The target is a homeobox-domain-containing protein from Conidiobolus coronatus.

Target sequence: MNGRLRSRSQSKSFLPRRKRVTTKQLQVLNEQFKKNPFPSIEQRSKLSDILDISAKSIQIWFQNKRQTIRNNY

Starting minibinder: MSAIEIVDEIMKKIAKRYNLPFDGSPDDDYFILELGKGDQIAVEPNPKDDNDVDVILRENKDMPDELEYKVLKDLEEELEKKGFEVFVYPLSQ

Here is the predicted structure of the unmutated complex.
């Protein structure tokens, strides 16, 4: 088990330091970023519930994506 | 004061000066000024360098250029007075 999210009920001990986002989760995140790259606390909480990703991790994901865009300028 | 707290105070000052809706917080790590008709100025301190602040323009075709220009100029001035290096850019896909 190497680098990807475990099965639906699996542990985190064999993966990189953080859980990886699935392809479907990534699609939703990218769609939401297109609509609003600055989600409110409420929007991050709703995404957290939908995607089963912590609200903090969603905040970091959006921050990292904004930073990537900035660094290409 | 921390960089984010300094920016928070500046954003509140600018929002009050122009009577603009203000959103975001230190907990969000960014701040939003609403300019009307979906147009926004977003401000985000660089998480890797407290000296850098990004000012990000999210524009709508119908927004008056005069208001945006005045707000942007004041915002840049206030940030530079506090010693920040300011980068202004539009958000692209």
């Amino acid at each position: 088990m190497n680098g990807r999210l475990r099965s639906r009920s699996q542990s985190k001990s064999f993966l990189p330091r953080r859980k990886r986002v699935t392809t479907k989760q990534l699609q939703v995140l990218n769609e939401q970023f297109k609509k609003n790259p600055f989600p409110s606390i409420e929007q991050r909480s709703k995404l957290s519930d939908i995607l089963d990703i912590s609200a903090k991790s969603i905040q970091i994901w959006f921050q990292n994506k904004r930073q990537t865009i900035r660094n290409n300028y | 004061m921390s960089a984010i707290e300094i920016v928070d105070e500046i954003m509140k000052k600018i929002a009050k000066r122009y009577n603009l809706p203000f959103d975001g917080s230190p907990d969000d790590d960014y701040f939003i000024l609403e300019l009307g008709k979906g147009d926004q100025i977003a401000v985000e301190p660089n998480p890797k360098d407290d000296n850098d602040v990004d000012v990000i323009l999210r524009e709508n075709k119908d927004m008056p250029d005069e208001l945006e220009y005045k707000v942007l100029k004041d915002l840049e001035e206030e940030l530079e007075k506090k010693g920040f290096e300011v980068f202004v850019y539009p958000l692209s896909q």

Every structure and outcome here comes from computation, not from an assay.

## Mutant 1: D28E/F87W

The binder's loop residue Asp28 touches target Ile41, salt-bridges Arg44 and hydrogen-bonds through its backbone to Gln59; binder Phe87 rests on target Arg70. With D28E/F87W in place, the binder is predicted to underperform the starting design. No reliable pose emerges, so neither larger side chain can be singled out.

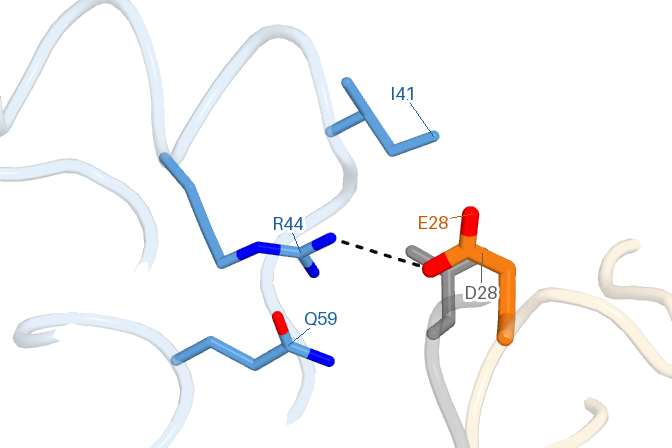
D28E near target Ile41, Arg44 and Gln59, with the old side chain gray, the new one orange and target residues blue. Dashes in these pictures mark polar contacts in a single prediction; the discussion ignores those that don't recur across predictions.

## Mutant 2: R58M/S92T

Binder Arg58, on the third strand, lies against target Pro37 and Phe38, while binder Ser92 grazes Tyr73. Versus the start, R58M/S92T is expected to bind equally well. Met58 keeps both contacts and Thr92 makes no lasting one, suggesting that the arginine's charge is dispensable.

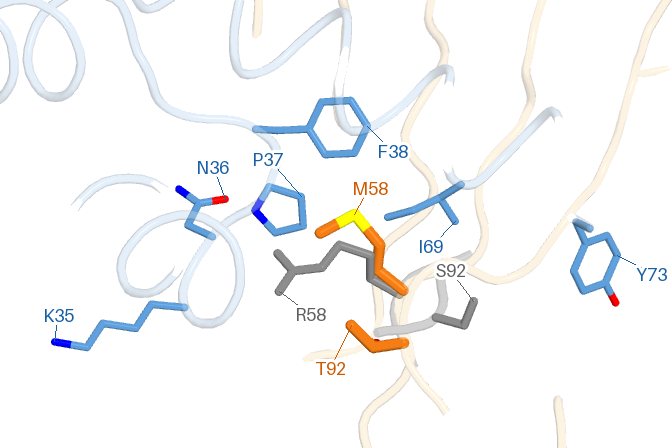
R58M/S92T with target Pro37, Phe38 and Tyr73.

## Mutant 3: E44I

On the binder's second strand, Glu44 salt-bridges target Arg66. What E44I does to predicted binding is reduce it. The pose becomes uncertain, plausibly because isoleucine cannot pair with the arginine's charge.

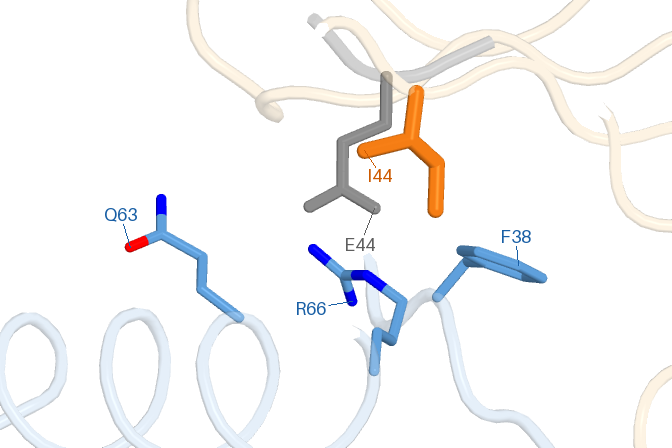
E44I near target Phe38, Gln63 and Arg66.

## Mutant 4: D28S/E44A/I56M/P90D

Binder Asp28 and Glu44 pair with target Arg44 and Arg66, binder Ile56 meets Phe38, and binder Pro90 touches and hydrogen-bonds to Tyr73. With all four substituted, the modelled binder falls short of the start. It has no dependable pose; removing the acids may matter, but the effects cannot be separated.

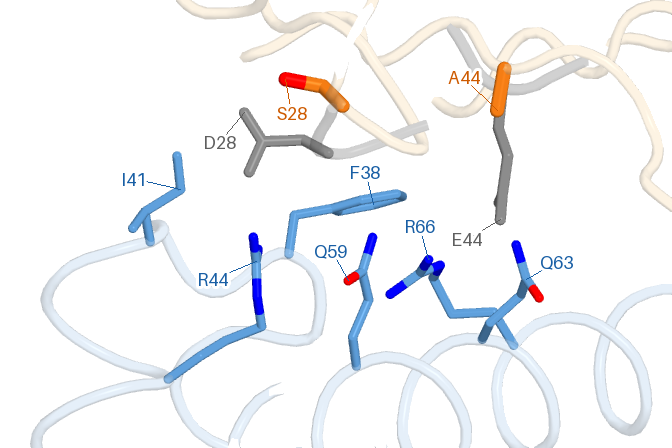
D28S/E44A, overlaid on the earlier pose, near target Arg44 and Arg66.

## Mutant 5: Y30K

The binder's loop residue Tyr30 contacts target Phe38 and Arg66, and hydrogen-bonds to Arg44 and the backbone of Phe38 and Pro39. Versus the start, Y30K is predicted to bind worse. Its placement is unresolved, but lysine probably suffers for replacing a ring with positive charge near target arginines.

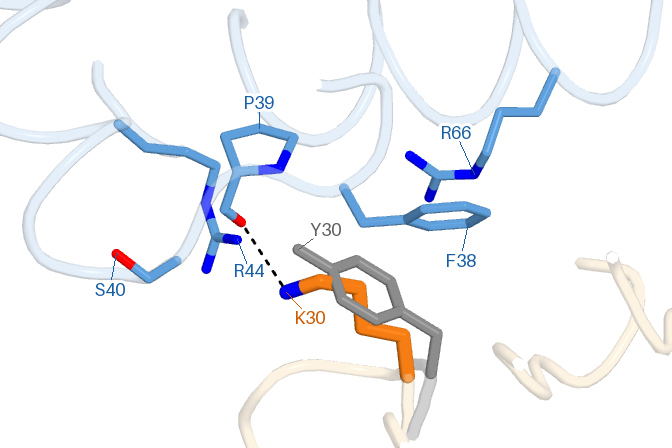
Y30K near target Phe38, Arg44 and Arg66.

## Mutant 6: L91S

Leu91, on the binder's fourth strand, sits against target Pro37 and Ile69. L91S lowers computed binding and leaves the pose in doubt. Serine is probably too small and polar to cover this hydrophobic patch.

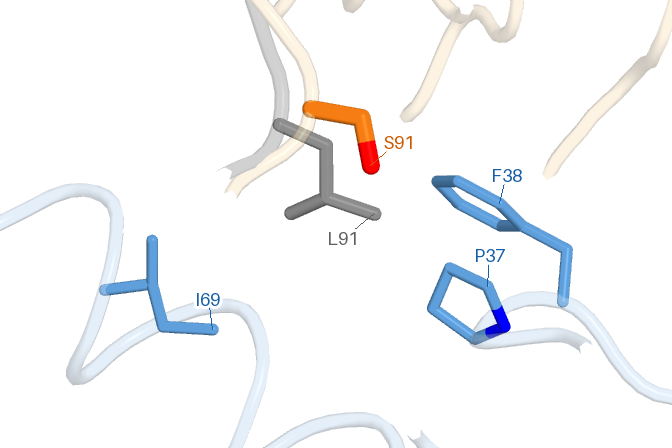
L91S, overlaid on the earlier pose, with target Pro37, Phe38 and Ile69.

## Mutant 7: R58Q

Binder Arg58, beside target Pro37 and Phe38, now becomes glutamine. With R58Q in place, the binder appears in the prediction to match the start. The pose is unreliable, so this only tentatively supports the idea that the charge is optional.

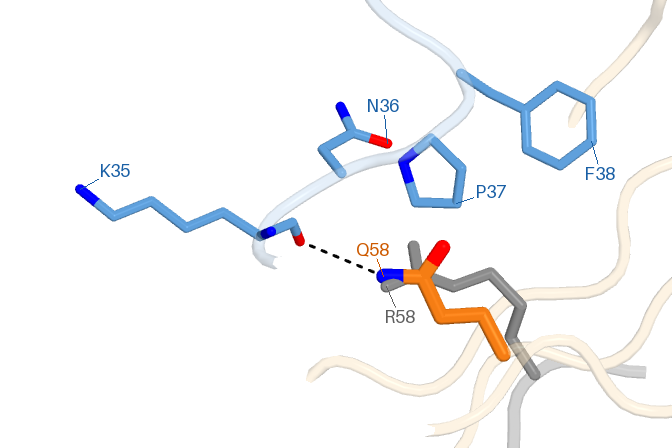
R58Q near target Pro37 and Phe38.

## Mutant 8: Y30F

Y30F removes the hydroxyl from binder Tyr30, the residue hydrogen-bonded to target Arg44, Phe38 and Pro39. Versus the start, it is predicted to bind far better, and becomes the best design so far. Phe30 keeps only the contact with target Phe38. Fewer contacts hardly explain such a gain; perhaps the hydroxyl's bonds never repaid the cost of stripping away its water.

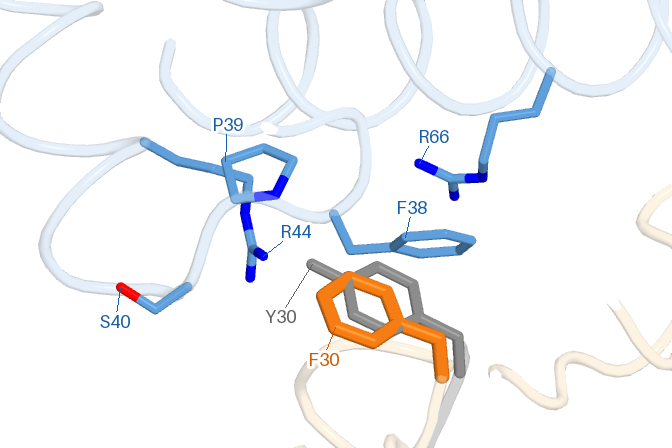
Y30F with target Phe38, Pro39, Arg44 and Arg66.

## Mutant 9: F87E/P90W

Binder Phe87 and Pro90 rest on target Arg70 and Tyr73, respectively. F87E/P90W reduces predicted binding relative to the best design so far. Glu87 bonds with target Gln67 and Arg70, and Trp90 meets Asn71 and Tyr73. However, the binder shifts, losing its Asp28 salt bridge and its Ile32 contact with target Phe38, which may outweigh the additions.

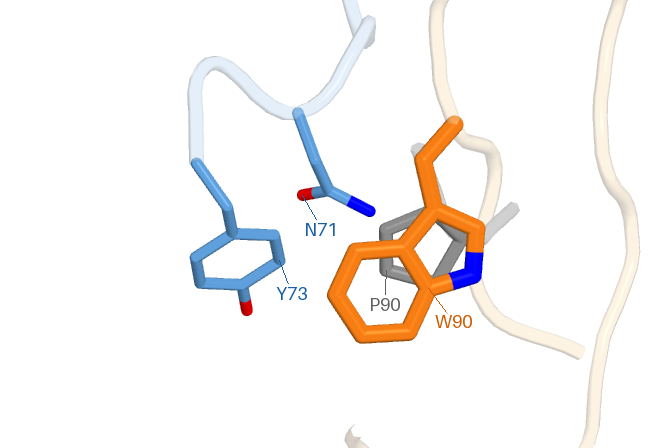
P90W with target Asn71 and Tyr73.

## Mutant 10: I14V/L91I

Ile14, in the binder's first helix, has no persistent target contact; binder Leu91 now touches target Pro37, Phe38 and Ile69. With I14V/L91I in place, the binder is predicted to outbind the best design so far, and both substitutions carry forward. Ile91 exchanges Phe38 for Arg66, while binder Tyr89 gains target Ile69 and a hydrogen bond to the Arg66 backbone. Binder Arg58 also bonds to target Asn36. The strand may seat better, though a contribution from Val14 cannot be excluded.

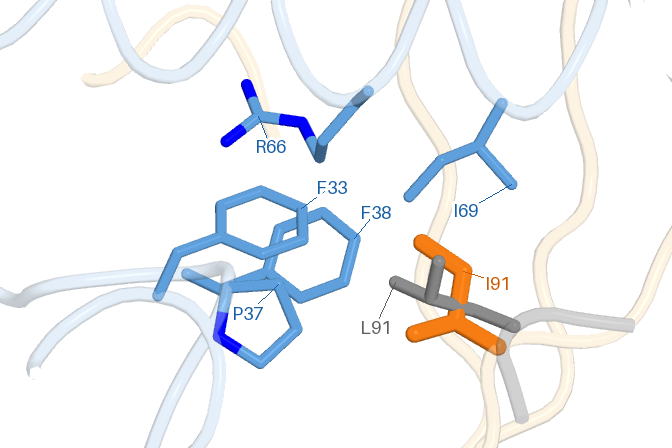
L91I with target Pro37, Phe38, Arg66 and Ile69.

## Mutant 11: F30H

Binder Phe30 leans on target Phe38. Versus the best design so far, F30H is expected to bind far worse. His30 keeps that contact and adds a hydrogen bond to the Phe38 backbone, but binder Asp28 loses its salt bridge and Ile32 leaves Phe38. As with tyrosine, a polar ring seems less suitable than a purely hydrophobic one.

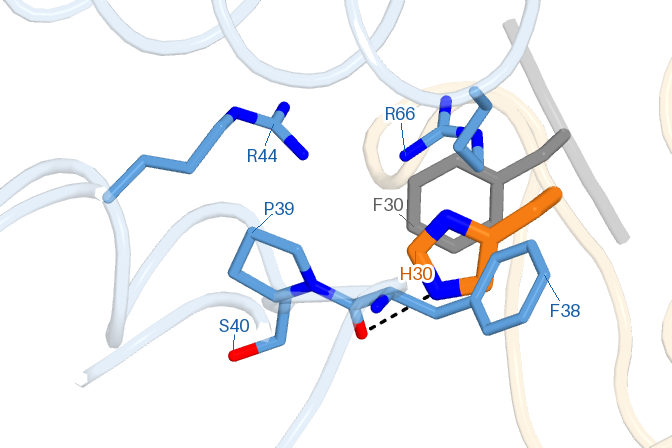
F30H with target Phe38, Pro39 and Arg44.

## Mutant 12: P47H

The binder's loop residue Pro47 only brushes target Gln67. What P47H does to predicted binding is essentially nothing, and it is set aside. His47 reaches target Gln63 and binder Asn46 bonds to Gln67, while binder Phe87 loses Tyr73; these changes may cancel.

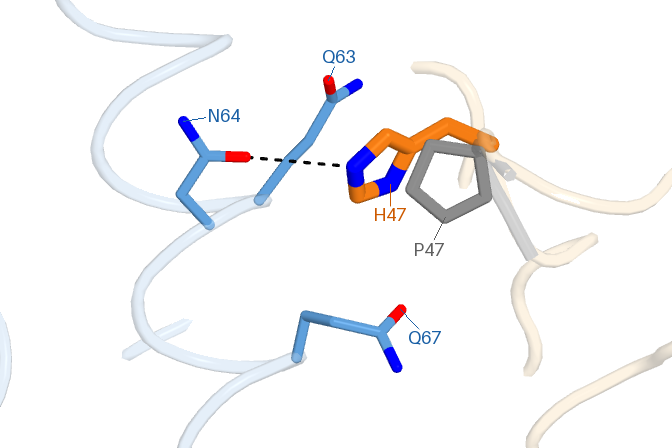
P47H with target Gln63 and Gln67.

## Mutant 13: N46D

Binder Asn46 makes glancing contact with target Gln67 and Arg70. With N46D in place, the modelled binder underperforms the best design so far. Asp46 forms no salt bridge, and binder Phe87 and Tyr89 lose their respective links to target Tyr73 and Arg66. An acid merely near an arginine seems to offer little.

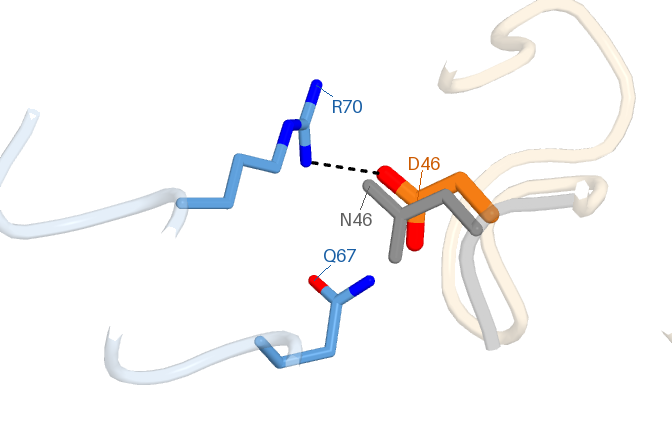
N46D near target Gln67 and Arg70.

## Mutant 14: F87V

Binder Phe87 spans target Arg70 and Tyr73. Versus the best design so far, F87V is predicted to bind far worse. Val87 reaches only Arg70; binder Tyr89 loses target Arg66 and Ile69, and Ile91 also loses Arg66. The broad ring probably helps hold the whole strand against the target helix.

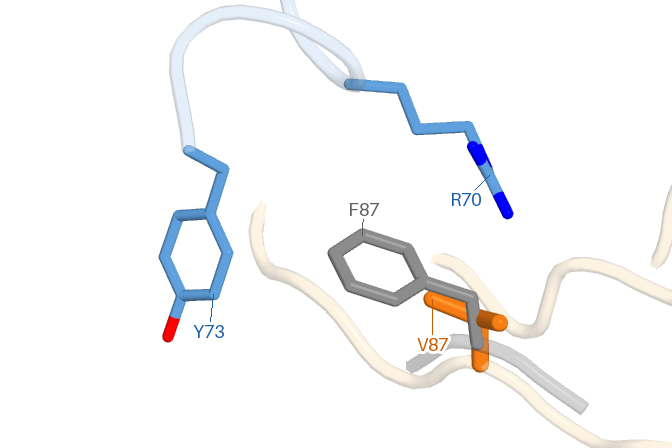
F87V with target Arg70 and Tyr73.

## Mutant 15: D28F/A42S/E44D/F87Y

Binder Asp28 and Glu44 pair with target Arg44 and Arg66, Ala42 touches target Phe38, and Phe87 covers Arg70 and Tyr73. Substituting all four cuts computed binding sharply. No trustworthy pose remains, and any of them could be responsible.

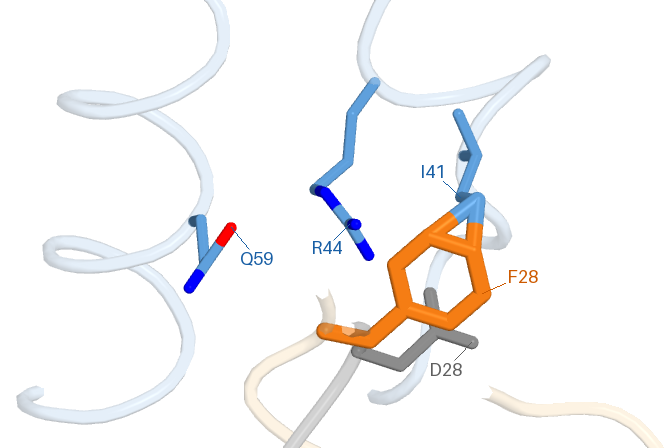
D28F near target Ile41, Arg44 and Gln59.

## Mutant 16: D27N

Binder Asp27 hydrogen-bonds through its backbone to target Gln59. With D27N in place, the binder is predicted to trail the best design so far. Asn27 only skims target Ile41, Arg44 and Gln59. The acid may help position this loop near the positive Arg44.

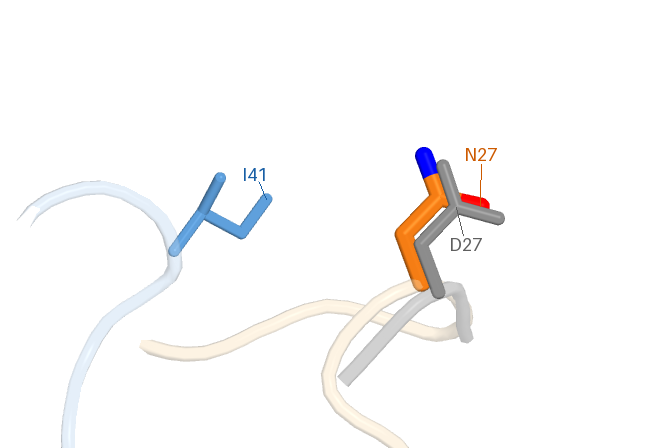
D27N beside target Ile41.

## Mutant 17: N46D/P47H

Binder Asn46 and Pro47 both graze target Gln67, and Asn46 also Arg70. Versus the best design so far, N46D/P47H is expected to bind worse. His47 meets target Gln63, but Asp46 stays unpaired and binder Phe87 loses Tyr73. The single substitutions point to Asp46 as the liability.

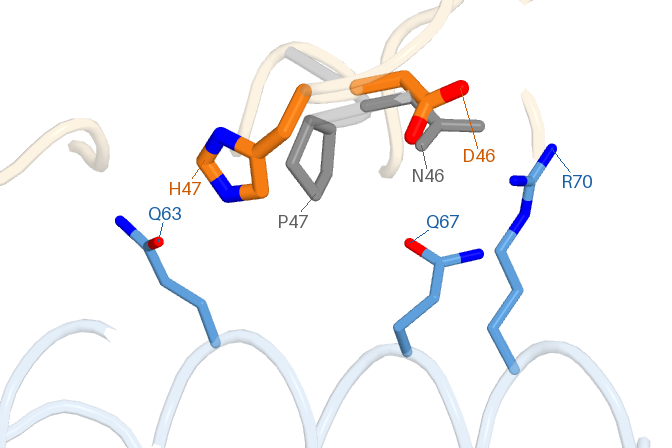
N46D/P47H with target Gln63, Gln67 and Arg70.

## Mutant 18: F30Y/L79F

Binder Phe30 contacts target Phe38, whereas Leu79, in the binder's second helix, has no regular target partner. F30Y/L79F greatly reduces predicted binding. Tyr30 recovers its original hydrogen bonds, and Phe79 makes no lasting target contact. The earlier gain from Y30F implicates the hydroxyl, although Phe79 may contribute.

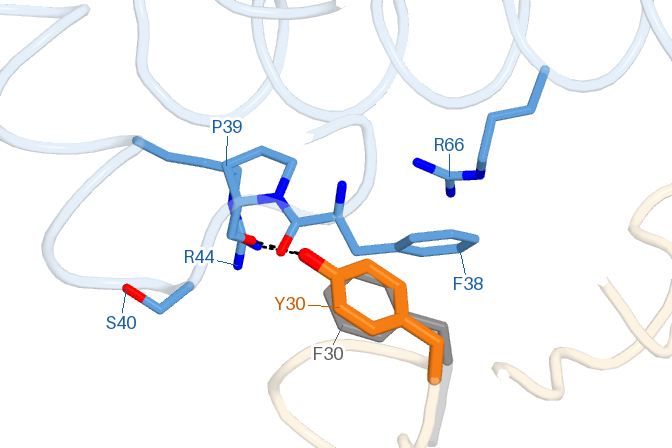
F30Y with target Phe38, Pro39, Arg44 and Arg66.

## Mutant 19: D8E/P47H/D54N/K82E

The binder's helical Asp8 and Lys82 lack stable target contacts, its Pro47 brushes target Gln67, and its Asp54 salt-bridges Arg70. With these four substitutions, the binder is predicted to outbind the best design so far, and all are kept. Asn54 hydrogen-bonds to Arg70, while binder Asp52 takes over the salt bridge. His47 grazes target Gln63, binder Ile91 gains Phe33, and Glu8 and Glu82 remain unengaged. The rearrangement around Arg70 may help, but no single substitution can be credited.

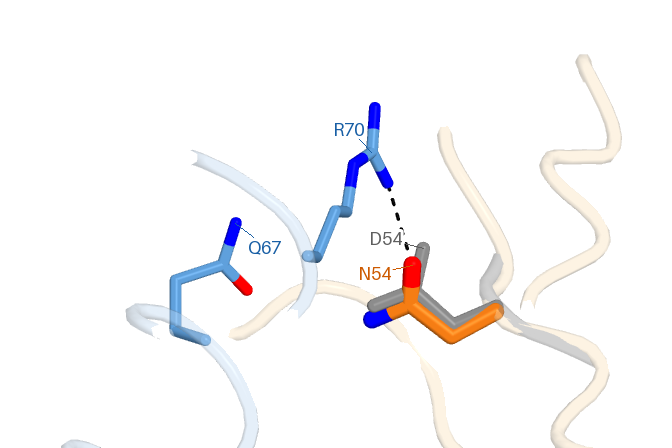
D54N with target Gln67 and Arg70.

## The final design

The best design overall carries D8E/I14V/Y30F/P47H/D54N/K82E/L91I. It has a confidently modelled interface and is predicted to bind far better than the start.

Final sequence: MSAIEIVEEIMKKVAKRYNLPFDGSPDDDFFILELGKGDQIAVEPNHKDDNDVNVILRENKDMPDELEYKVLKDLEEELEKEGFEVFVYPISQ

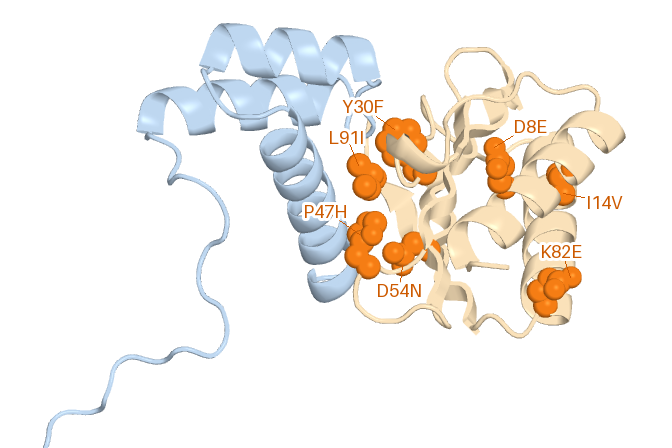
The final complex, with the target pale blue, the binder pale orange and side chains changed from the start as orange spheres.

## What this target wants

The predictions favor a hydrophobic surround for target Phe38, supplied by binder Phe30, Ile32, Ala42 and Ile56, with phenylalanine strongly preferred at 30. Along the binder's fourth strand, they favor Phe87 and Tyr89 against target Arg70 and Tyr73, and a branched hydrophobic residue at 91 against Pro37 and Ile69.

The target's arginines take well-placed acids in the models: binder Asp28 for Arg44, Glu44 for Arg66, and Asp52, assisted by Asn54, for Arg70. Binder Asp27 is also worth keeping, while positions 47 and 58 seem tolerant.

The predictions argue against polar or charged side chains at binder position 30, shrinking 87 or 91, removing the acid at 44, and adding one at 46. Extra hydrogen bonds are no guarantee of better predicted binding, particularly when they come at the expense of hydrophobic contacts.